# Antibody Fv variants against a Pseudomonas CDI immunity protein

An aspartate sits in a short loop between two strands of the target, a CDI immunity protein domain-containing protein from Pseudomonas. Both chains of the starting antibody Fv converged on it. Every gain, loss or tie described here is a computational estimate, as is every structure, and nothing was measured.

Target: MKWGKLPGDDRDLLFWVLWFAIQCYSDVSLEKLLKRFFTHGSGLLGDPGWEFEFLRNEVGYESYDFSADVDFSGIEPAHMNYSAEIVREALKDSLLALADKEPTKADEVAGLIIKYGL

Starting Fv: VH: QVQLQQSGPRLVRPSQTLSLTCAISGDSVTNKDYSWSWIRQSPSRGLEWLGRTFYMGRWYDDYAVSVKSRITVNPDTSRNQFTLQLNSVTPEDTALYYCARQLRSFDINDIYLDYWGQGTLVTVSS VL: QSALTQPASVSGSPGQSITISCTGTSSNIGGFNGVSWYQQHPDKAPKVLLYEVSKRASGVSSRFSGSKSGNTASLTISGLQAEDQADYHCSSVTRKNTIVFGGGTKLTVL

Here is the predicted structure of the unmutated complex.
């Protein structure tokens, strides 16, 4: 995945949100952000105009709801549910793309991939 | 220490463009952790958030629906400033205008306005 | 028409506690903890007192406290002092990342 480039399919919303959530906050620990992706019932409402929520149904199936304001993203539909497999693969891809762009973060990214089993 | 210093005309005729400038010291208009906002205040409406601009790899803006067709907030990186332009003003746009620094966060619950300019009373009258 | 509803005025005597309410909807106060309070003295810019419902900004007295329940946030001022006489504004973030304000409350210290 090239950093900042959307895949051009139904994962565009997912990667748009991840691009803002992961790369855009210089003073925020990536681990603080990733914890929200792996904590049951957790989520974030972020700036500009994006949101996700980690869901688990009564039989333990895990998924994520993602949304973003179309006025910022230009992406429709503005809301998608993604399987945990798809989200976690996209998280890994986004983290690796960040490490490629910012080599000083490579050790941190590698450690987080191991810690969260990505 | 962050300071916001406002300037601009205090009297504007109806149908003209209201233009105000906010100069930033102690921070950069390109600091991605903040957005740069305009708020106005009138006795009848209280405080009203108008819009913002911020830099995150490129410039983004976001405007209140009530003024979206008439407003522009422009950064000026060479002077470390940002401006408000409000087109086609009417007497209803008479207000005390403030610029402010708005915290940006990956967590929306952390967002508030921490530094404010001194305010500029703009009267729209013929 | 403010998105958030505050009483137009409240009053209290020195040493008493007062509470100012701020009521919104599930789209702002009820759904988020991005609630802030601003104090504004005459001819001055607003100054942030509280953010994230109950966190005090730097240098703000512990006499100021905040809470919320459902769609209503509250600012409480204990040990009321003459210098607390000011306008008080609540604000909330929205789902669209914008900020909405209450109409303001004038506090009179009798």
């Amino acid at each position: 995945m090239k950093w900042g480039k959307l895949p051009g399919d139904d994962r565009d919303l997912l990667f748009w949100v991840l691009w803002f959530a992961i790369q855009c906050y210089s003073d925020v620990s990536l681990e603080k952000l990733l914890k929200r992706f792996f904590t049951h019932g957790s989520g974030l409402l972020g700036d500009p105009g994006w949101e996700f929520e980690f869901l688990r149904n009564e039989v333990g199936y895990e998924s994520y709801d993602f949304s973003a304001d179309v006025d910022f993203s230009g992406i429709e539909p503005a809301h998608m549910n993604y399987s945990a497999e798809i989200v976690r693969e996209a998280l890994k891809d986004s983290l690796l793309a960040l490490a490629d762009k910012e080599p000083t973060k490579a050790d941190e990214v590698a450690g987080l991939i191991i810690k969260y089993g990505l | 220490q962050v300071q916001l210093q406002q300037s601009g005309p205090r009297l504007v005729r109806p149908s003209q463009t209201l233009s105000l400038t906010c100069a930033i010291s102690g921070d950069s208009v390109t600091n991605k952790d903040y957005s740069w906002s305009w708020i106005r205040q009138s006795p009848s409406r209280g405080l009203e958030w108008l819009g913002r601009t911020f830099y995150m790899g490129r410039w983004y803006d976001d405007y209140a629906v009530s003024v979206k067709s008439r407003i522009t907030v422009n950064p000026d990186t060479s002077r470390n400033q940002f401006t408000l332009q409000l087109n086609s003003v009417t007497p209803e746009d008479t207000a005390l205008y403030y610029c402010a620094r708005q915290l940006r966060s990956f967590d929306i619950n952390d967002i508030y306005l921490d530094y404010w300019g001194q305010g500029t009373l703009v009267t729209v009258s013929s | 028409q403010s998105a958030l509803t505050q009483p137009a005025s409240v009053s209290g005597s020195p040493g008493q506690s007062i509470t100012i309410s701020c009521t919104g909807t599930s789209s702002n106060i009820g759904g988020f903890n991005g609630v802030s309070w601003y104090q504004q003295h005459p001819d001055k810019a607003p100054k942030v007192l509280l953010y994230e419902v109950s966190k005090r900004a730097s240098g703000v007295s512990s006499r100021f406290s905040g809470s919320k329940s459902g769609n209503t946030a509250s600012l409480t001022i204990s040990g009321l002092q003459a210098e607390d006489q000011a306008d008080y504004h609540c604000s909330s973030v929205t789902r669209k990342n914008t900020i909405v304000f209450g109409g303001g409350t004038k506090l009179t210290v009798l």

Numbering runs sequentially along each chain and follows no antibody scheme. The aspartate is target D47. Each round made replacements in the parent sequence, meaning the best design up to that point.

## Round 1: light R95Q

Light R95, in CDR-L3, formed a salt bridge with target E51. With glutamine there, predicted affinity was lower, and the parent sequence stayed. The variant could not be placed reliably on the target, but losing the charge pair is a plausible cause.

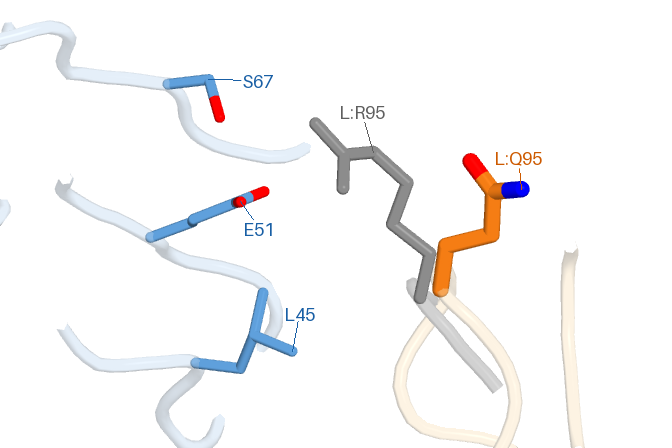
Light R95Q overlaid on the parent pose near target L45, E51 and S67, with the old side chain gray, the new one orange and target residues blue. Dashes in these pictures mark polar contacts in a single prediction; the text follows the consensus of the predictions, so the two can differ.

## Round 2: heavy R52K and I108V

Heavy R52 (CDR-H2) paired with target D47, while heavy I108 (CDR-H3) lay against target L45 and shared a backbone hydrogen bond with it. The replacements were computed to be unfavorable and were dropped. No dependable structure emerged. Lysine keeps the charge but changes hydrogen-bond geometry, and valine offers less surface, so either could be responsible.

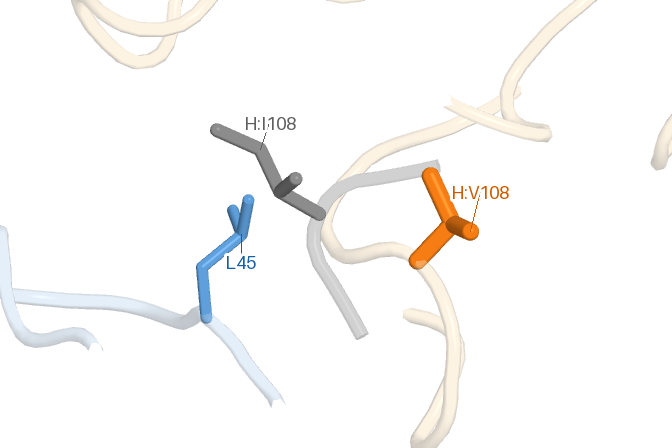
Heavy I108V beside target L45.

## Round 3: heavy L103V and F106Y

In CDR-H3, heavy L103 had no lasting target contact, whereas heavy F106 nestled among target Y25, V28, K32, L33, L44 and W50. This variant was predicted to bind more tightly and became the parent sequence.

Valine also stayed clear of the target, and tyrosine kept all those neighbors except K32. An aromatic ring seemed to suit this largely hydrophobic pocket, but the contacts neither explained the gain nor assigned it to one replacement.

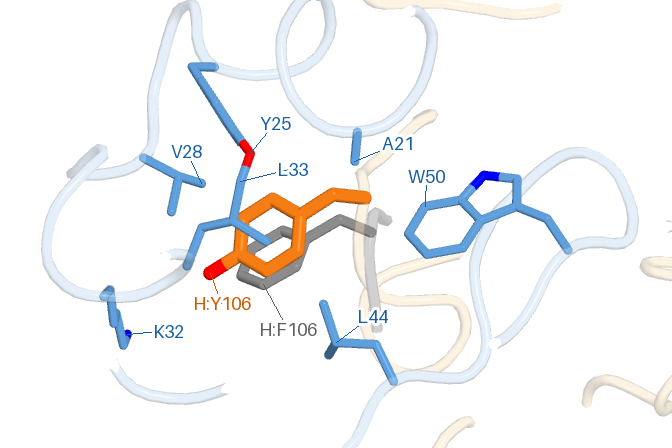
Heavy F106Y among target A21, Y25, V28, K32, L33, L44 and W50.

## Round 4: heavy K32V and S105D

Heavy K32 (CDR-H1) hydrogen-bonded to the backbone of target Q23, and heavy S105 (CDR-H3) grazed target C24 and D47. Predicted affinity was far lower, so neither replacement was kept. The binding geometry was uncertain. Valine's side chain cannot donate a hydrogen bond, and a new carboxylate might repel D47.

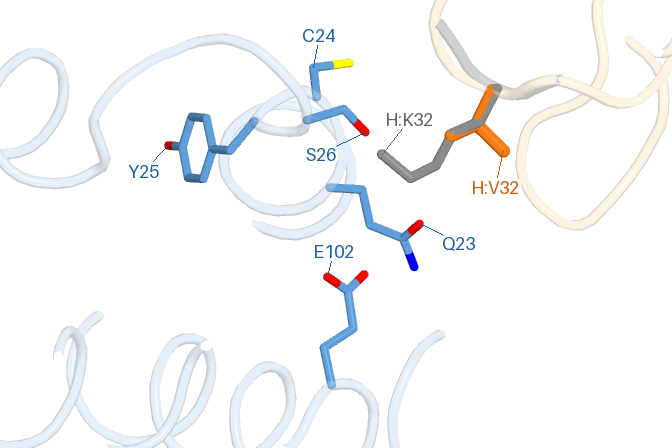
Heavy K32V overlaid on the parent pose near target Q23, C24, Y25 and S26.

## Round 5: heavy R104S and I108L

Heavy R104 (CDR-H3) made a salt bridge to target D47, and heavy I108 held target L45. The pair was computed to be strongly unfavorable and was discarded. No convincing complex was obtained. Serine gives up both charge and bulk beside D47, although the leucine may have contributed too.

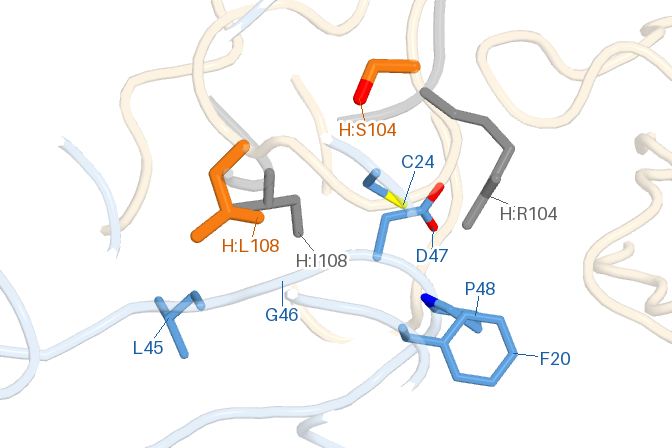
Heavy R104S and I108L overlaid on the parent pose near target L45, G46, D47 and P48.

## Round 6: light F32Y and N97T

Light F32 (CDR-L1) rested on target L45. Light N97 (CDR-L3) hydrogen-bonded to target D47 and the backbones of G46 and G49, and touched P48. Predicted affinity was essentially unchanged, and the parent sequence stood.

Tyrosine still covered L45, while threonine bonded to and packed against D47 without the backbone bonds. Elsewhere, heavy R104 reached target Y25, light R95 reached target L45, and heavy M56 left target Q23. These gains and losses may have balanced out.

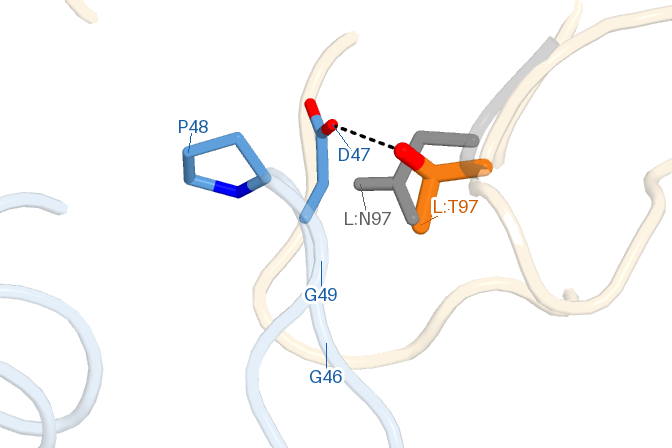
Light N97T beside target G46, D47, P48 and G49.

## Round 7: heavy I108L

Heavy I108, with its side-chain and backbone contacts to target L45, was now replaced alone. The variant was predicted to bind more weakly and was set aside. Leucine retained both interactions, so the contacts offered no explanation. Isoleucine's β-branching may better support an extended backbone against the target strand.

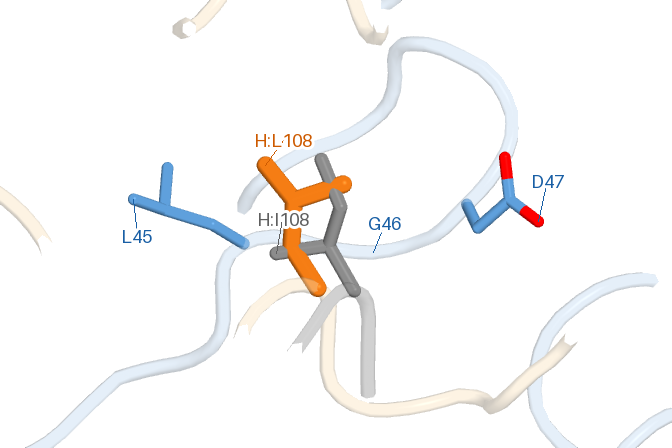
Heavy I108L near target L45, G46 and D47.

## Round 8: heavy F54V

The ring of heavy F54 (CDR-H2) lay against target P48. Valine was computed to be highly unfavorable and was not kept. The variant had no trustworthy pose. Aromatic faces pack well on proline, and valine was probably too short to substitute.

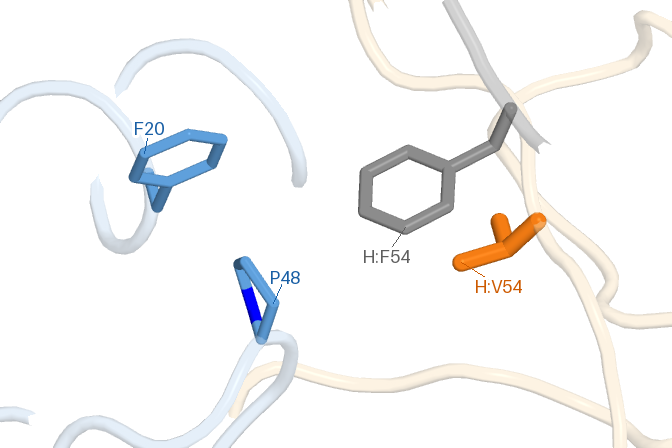
Heavy F54V near target F20 and P48.

## Round 9: heavy R52N and light N97L

Both residues engaged target D47, heavy R52 through a salt bridge and light N97 through hydrogen bonding that extended to the nearby backbone. Predicted affinity fell steeply, leaving the parent sequence in place. New contacts could not be assigned confidently, but removing these polar partners could leave the carboxylate poorly satisfied.

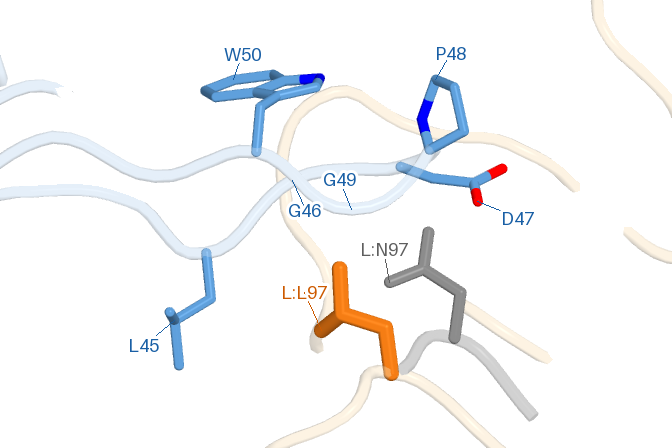
Light N97L overlaid on the parent pose beside target L45 through W50.

## Round 10: heavy D61S

Heavy D61 (CDR-H2) only brushed target F72. With serine, predicted affinity was higher, and the replacement was carried forward.

Serine's own contact was just as marginal. However, heavy F54 and M56 gained packing against target D47, and heavy Y60 against P48. Heavy M56 lost target Q23, heavy I111 lost D47, and light N97 lost P48. CDR-H2 may have settled differently, or removing negative charge may have helped at this acidic site.

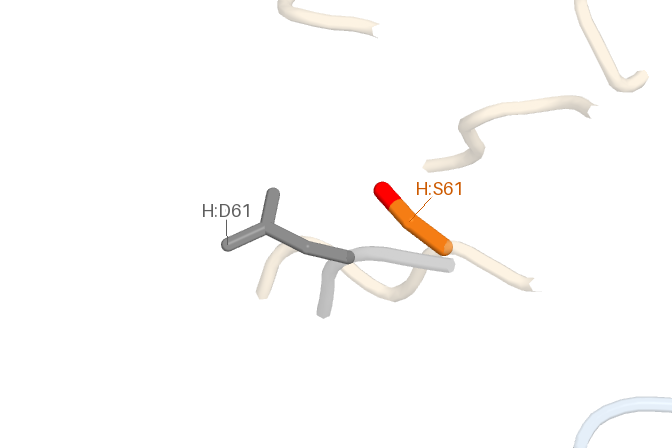
Heavy D61S, with no target residue close enough to draw.

## Round 11: heavy R58F

Heavy R58 (CDR-H2) hydrogen-bonded to the backbone of target F72. The variant was predicted to bind much more weakly and was rejected. Phenylalanine made no persistent contact, and the packing gained in round 10 disappeared, suggesting that the arginine helped position the loop.

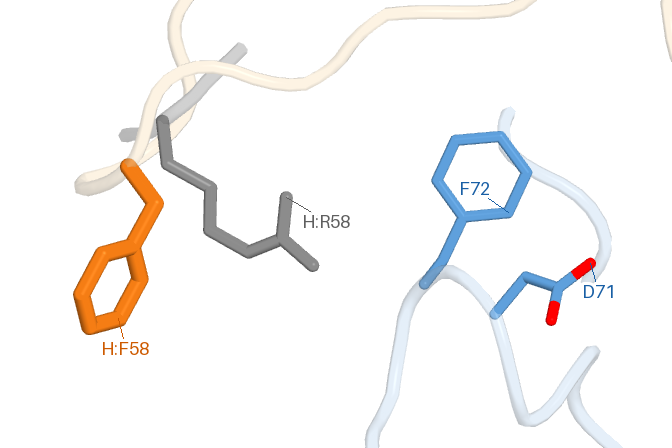
Heavy R58F near target D71 and F72.

## Round 12: heavy S105G and light R95S

Heavy S105 lightly touched target G46 and D47, and light R95 paired with target E51. Together the replacements were computed to be very unfavorable, and both were dropped. Glycine had no stable contact, and light S95 merely skimmed target L45. The missing salt bridge echoed round 1, though glycine may also have loosened CDR-H3.

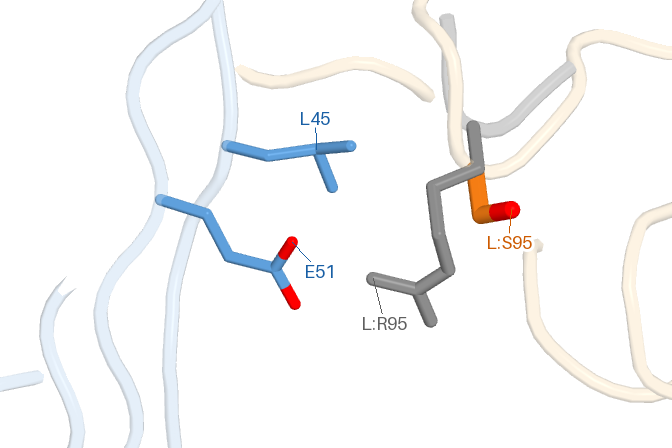
Light R95S near target L45 and E51.

## Round 13: heavy R104M

Heavy R104 both packed against target D47 and paired with its charge. Methionine gave a much lower predicted affinity and was not adopted. It preserved the packing without the salt bridge, and heavy Y106 lost contact with target L33. Removing a positive charge beside D47, with nothing to compensate, was the likely cost.

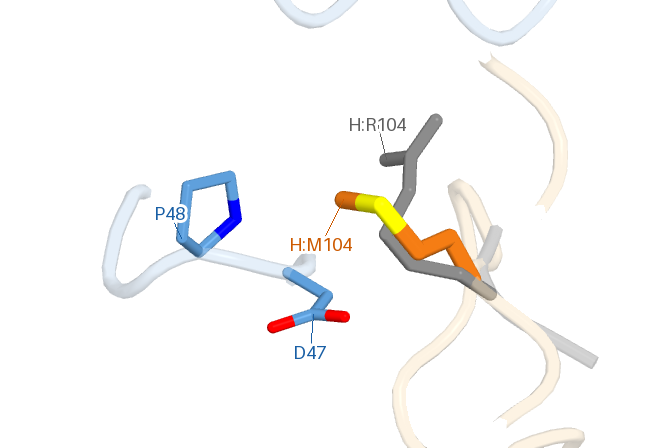
Heavy R104M beside target D47 and P48.

## Round 14: heavy Q102R and R104I

Heavy Q102 (CDR-H3) had no regular target contact, while heavy R104 held its salt bridge to target D47. The combination was computed to be favorable and became the parent sequence.

Heavy R102 now supplied the salt bridge, and heavy I104 packed against target Y25 and D47. Heavy S105 gained a backbone-to-backbone hydrogen bond with D47, and heavy Y106 bonded to the backbone of target S29. Heavy F54 reached target F72, although the packing gained in round 10 was lost. Set against round 13, this suggested that position 104 could turn hydrophobic if a neighbor provided the charge, but neither replacement was tested alone.

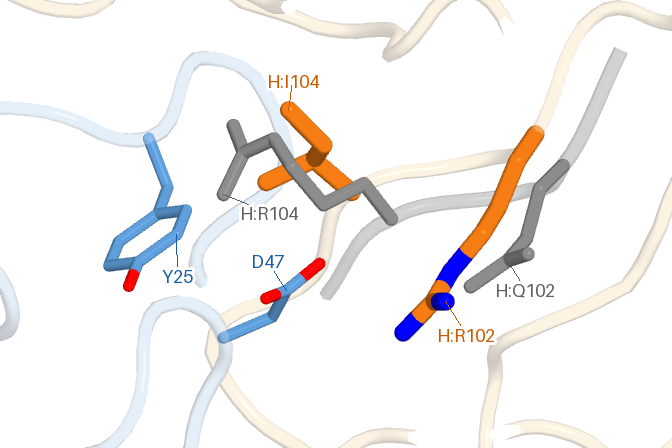
Heavy Q102R and R104I beside target Y25 and D47.

## The resulting design

The round 14 variant was the best overall, carrying heavy D61S, Q102R, L103V, R104I and F106Y with an unchanged light chain. Its predicted affinity was far higher than that of the starting Fv, and its interface was modelled with confidence.

Final Fv: VH: QVQLQQSGPRLVRPSQTLSLTCAISGDSVTNKDYSWSWIRQSPSRGLEWLGRTFYMGRWYSDYAVSVKSRITVNPDTSRNQFTLQLNSVTPEDTALYYCARRVISYDINDIYLDYWGQGTLVTVSS VL: QSALTQPASVSGSPGQSITISCTGTSSNIGGFNGVSWYQQHPDKAPKVLLYEVSKRASGVSSRFSGSKSGNTASLTISGLQAEDQADYHCSSVTRKNTIVFGGGTKLTVL

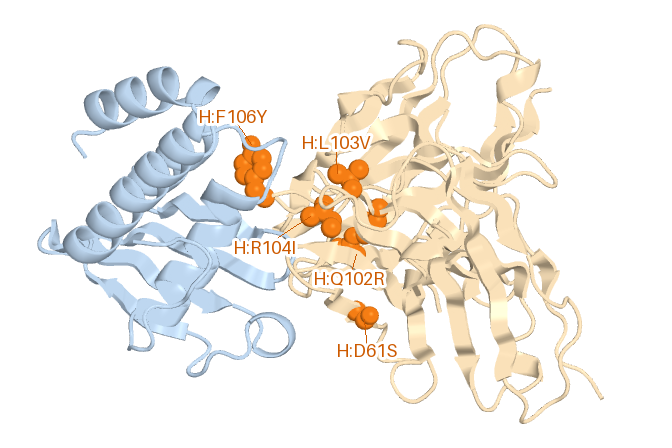
The final complex, with the target pale blue, the binder pale orange and side chains that differ from the start as orange spheres.

## What this target wants

The predictions favored positive and polar partners around target D47: arginine at heavy 52, another in CDR-H3 (best at 102, alongside isoleucine at 104), and a small polar residue at light 97. They also favored arginine at light 95 for target E51 and at heavy 58 for the backbone of target F72.

For packing, they preferred an aromatic ring at heavy 54 against target P48 and isoleucine at heavy 108 along target L45. The best design also had tyrosine at heavy 106 in the pocket around target L44 and W50, lysine at heavy 32, and neutral serine at heavy 61.

The computed results argued against removing positive charge near target D47 or E51 without compensation, shrinking heavy F54, putting phenylalanine at heavy 58 or leucine at heavy 108, and, less certainly, adding an acidic side chain beside D47.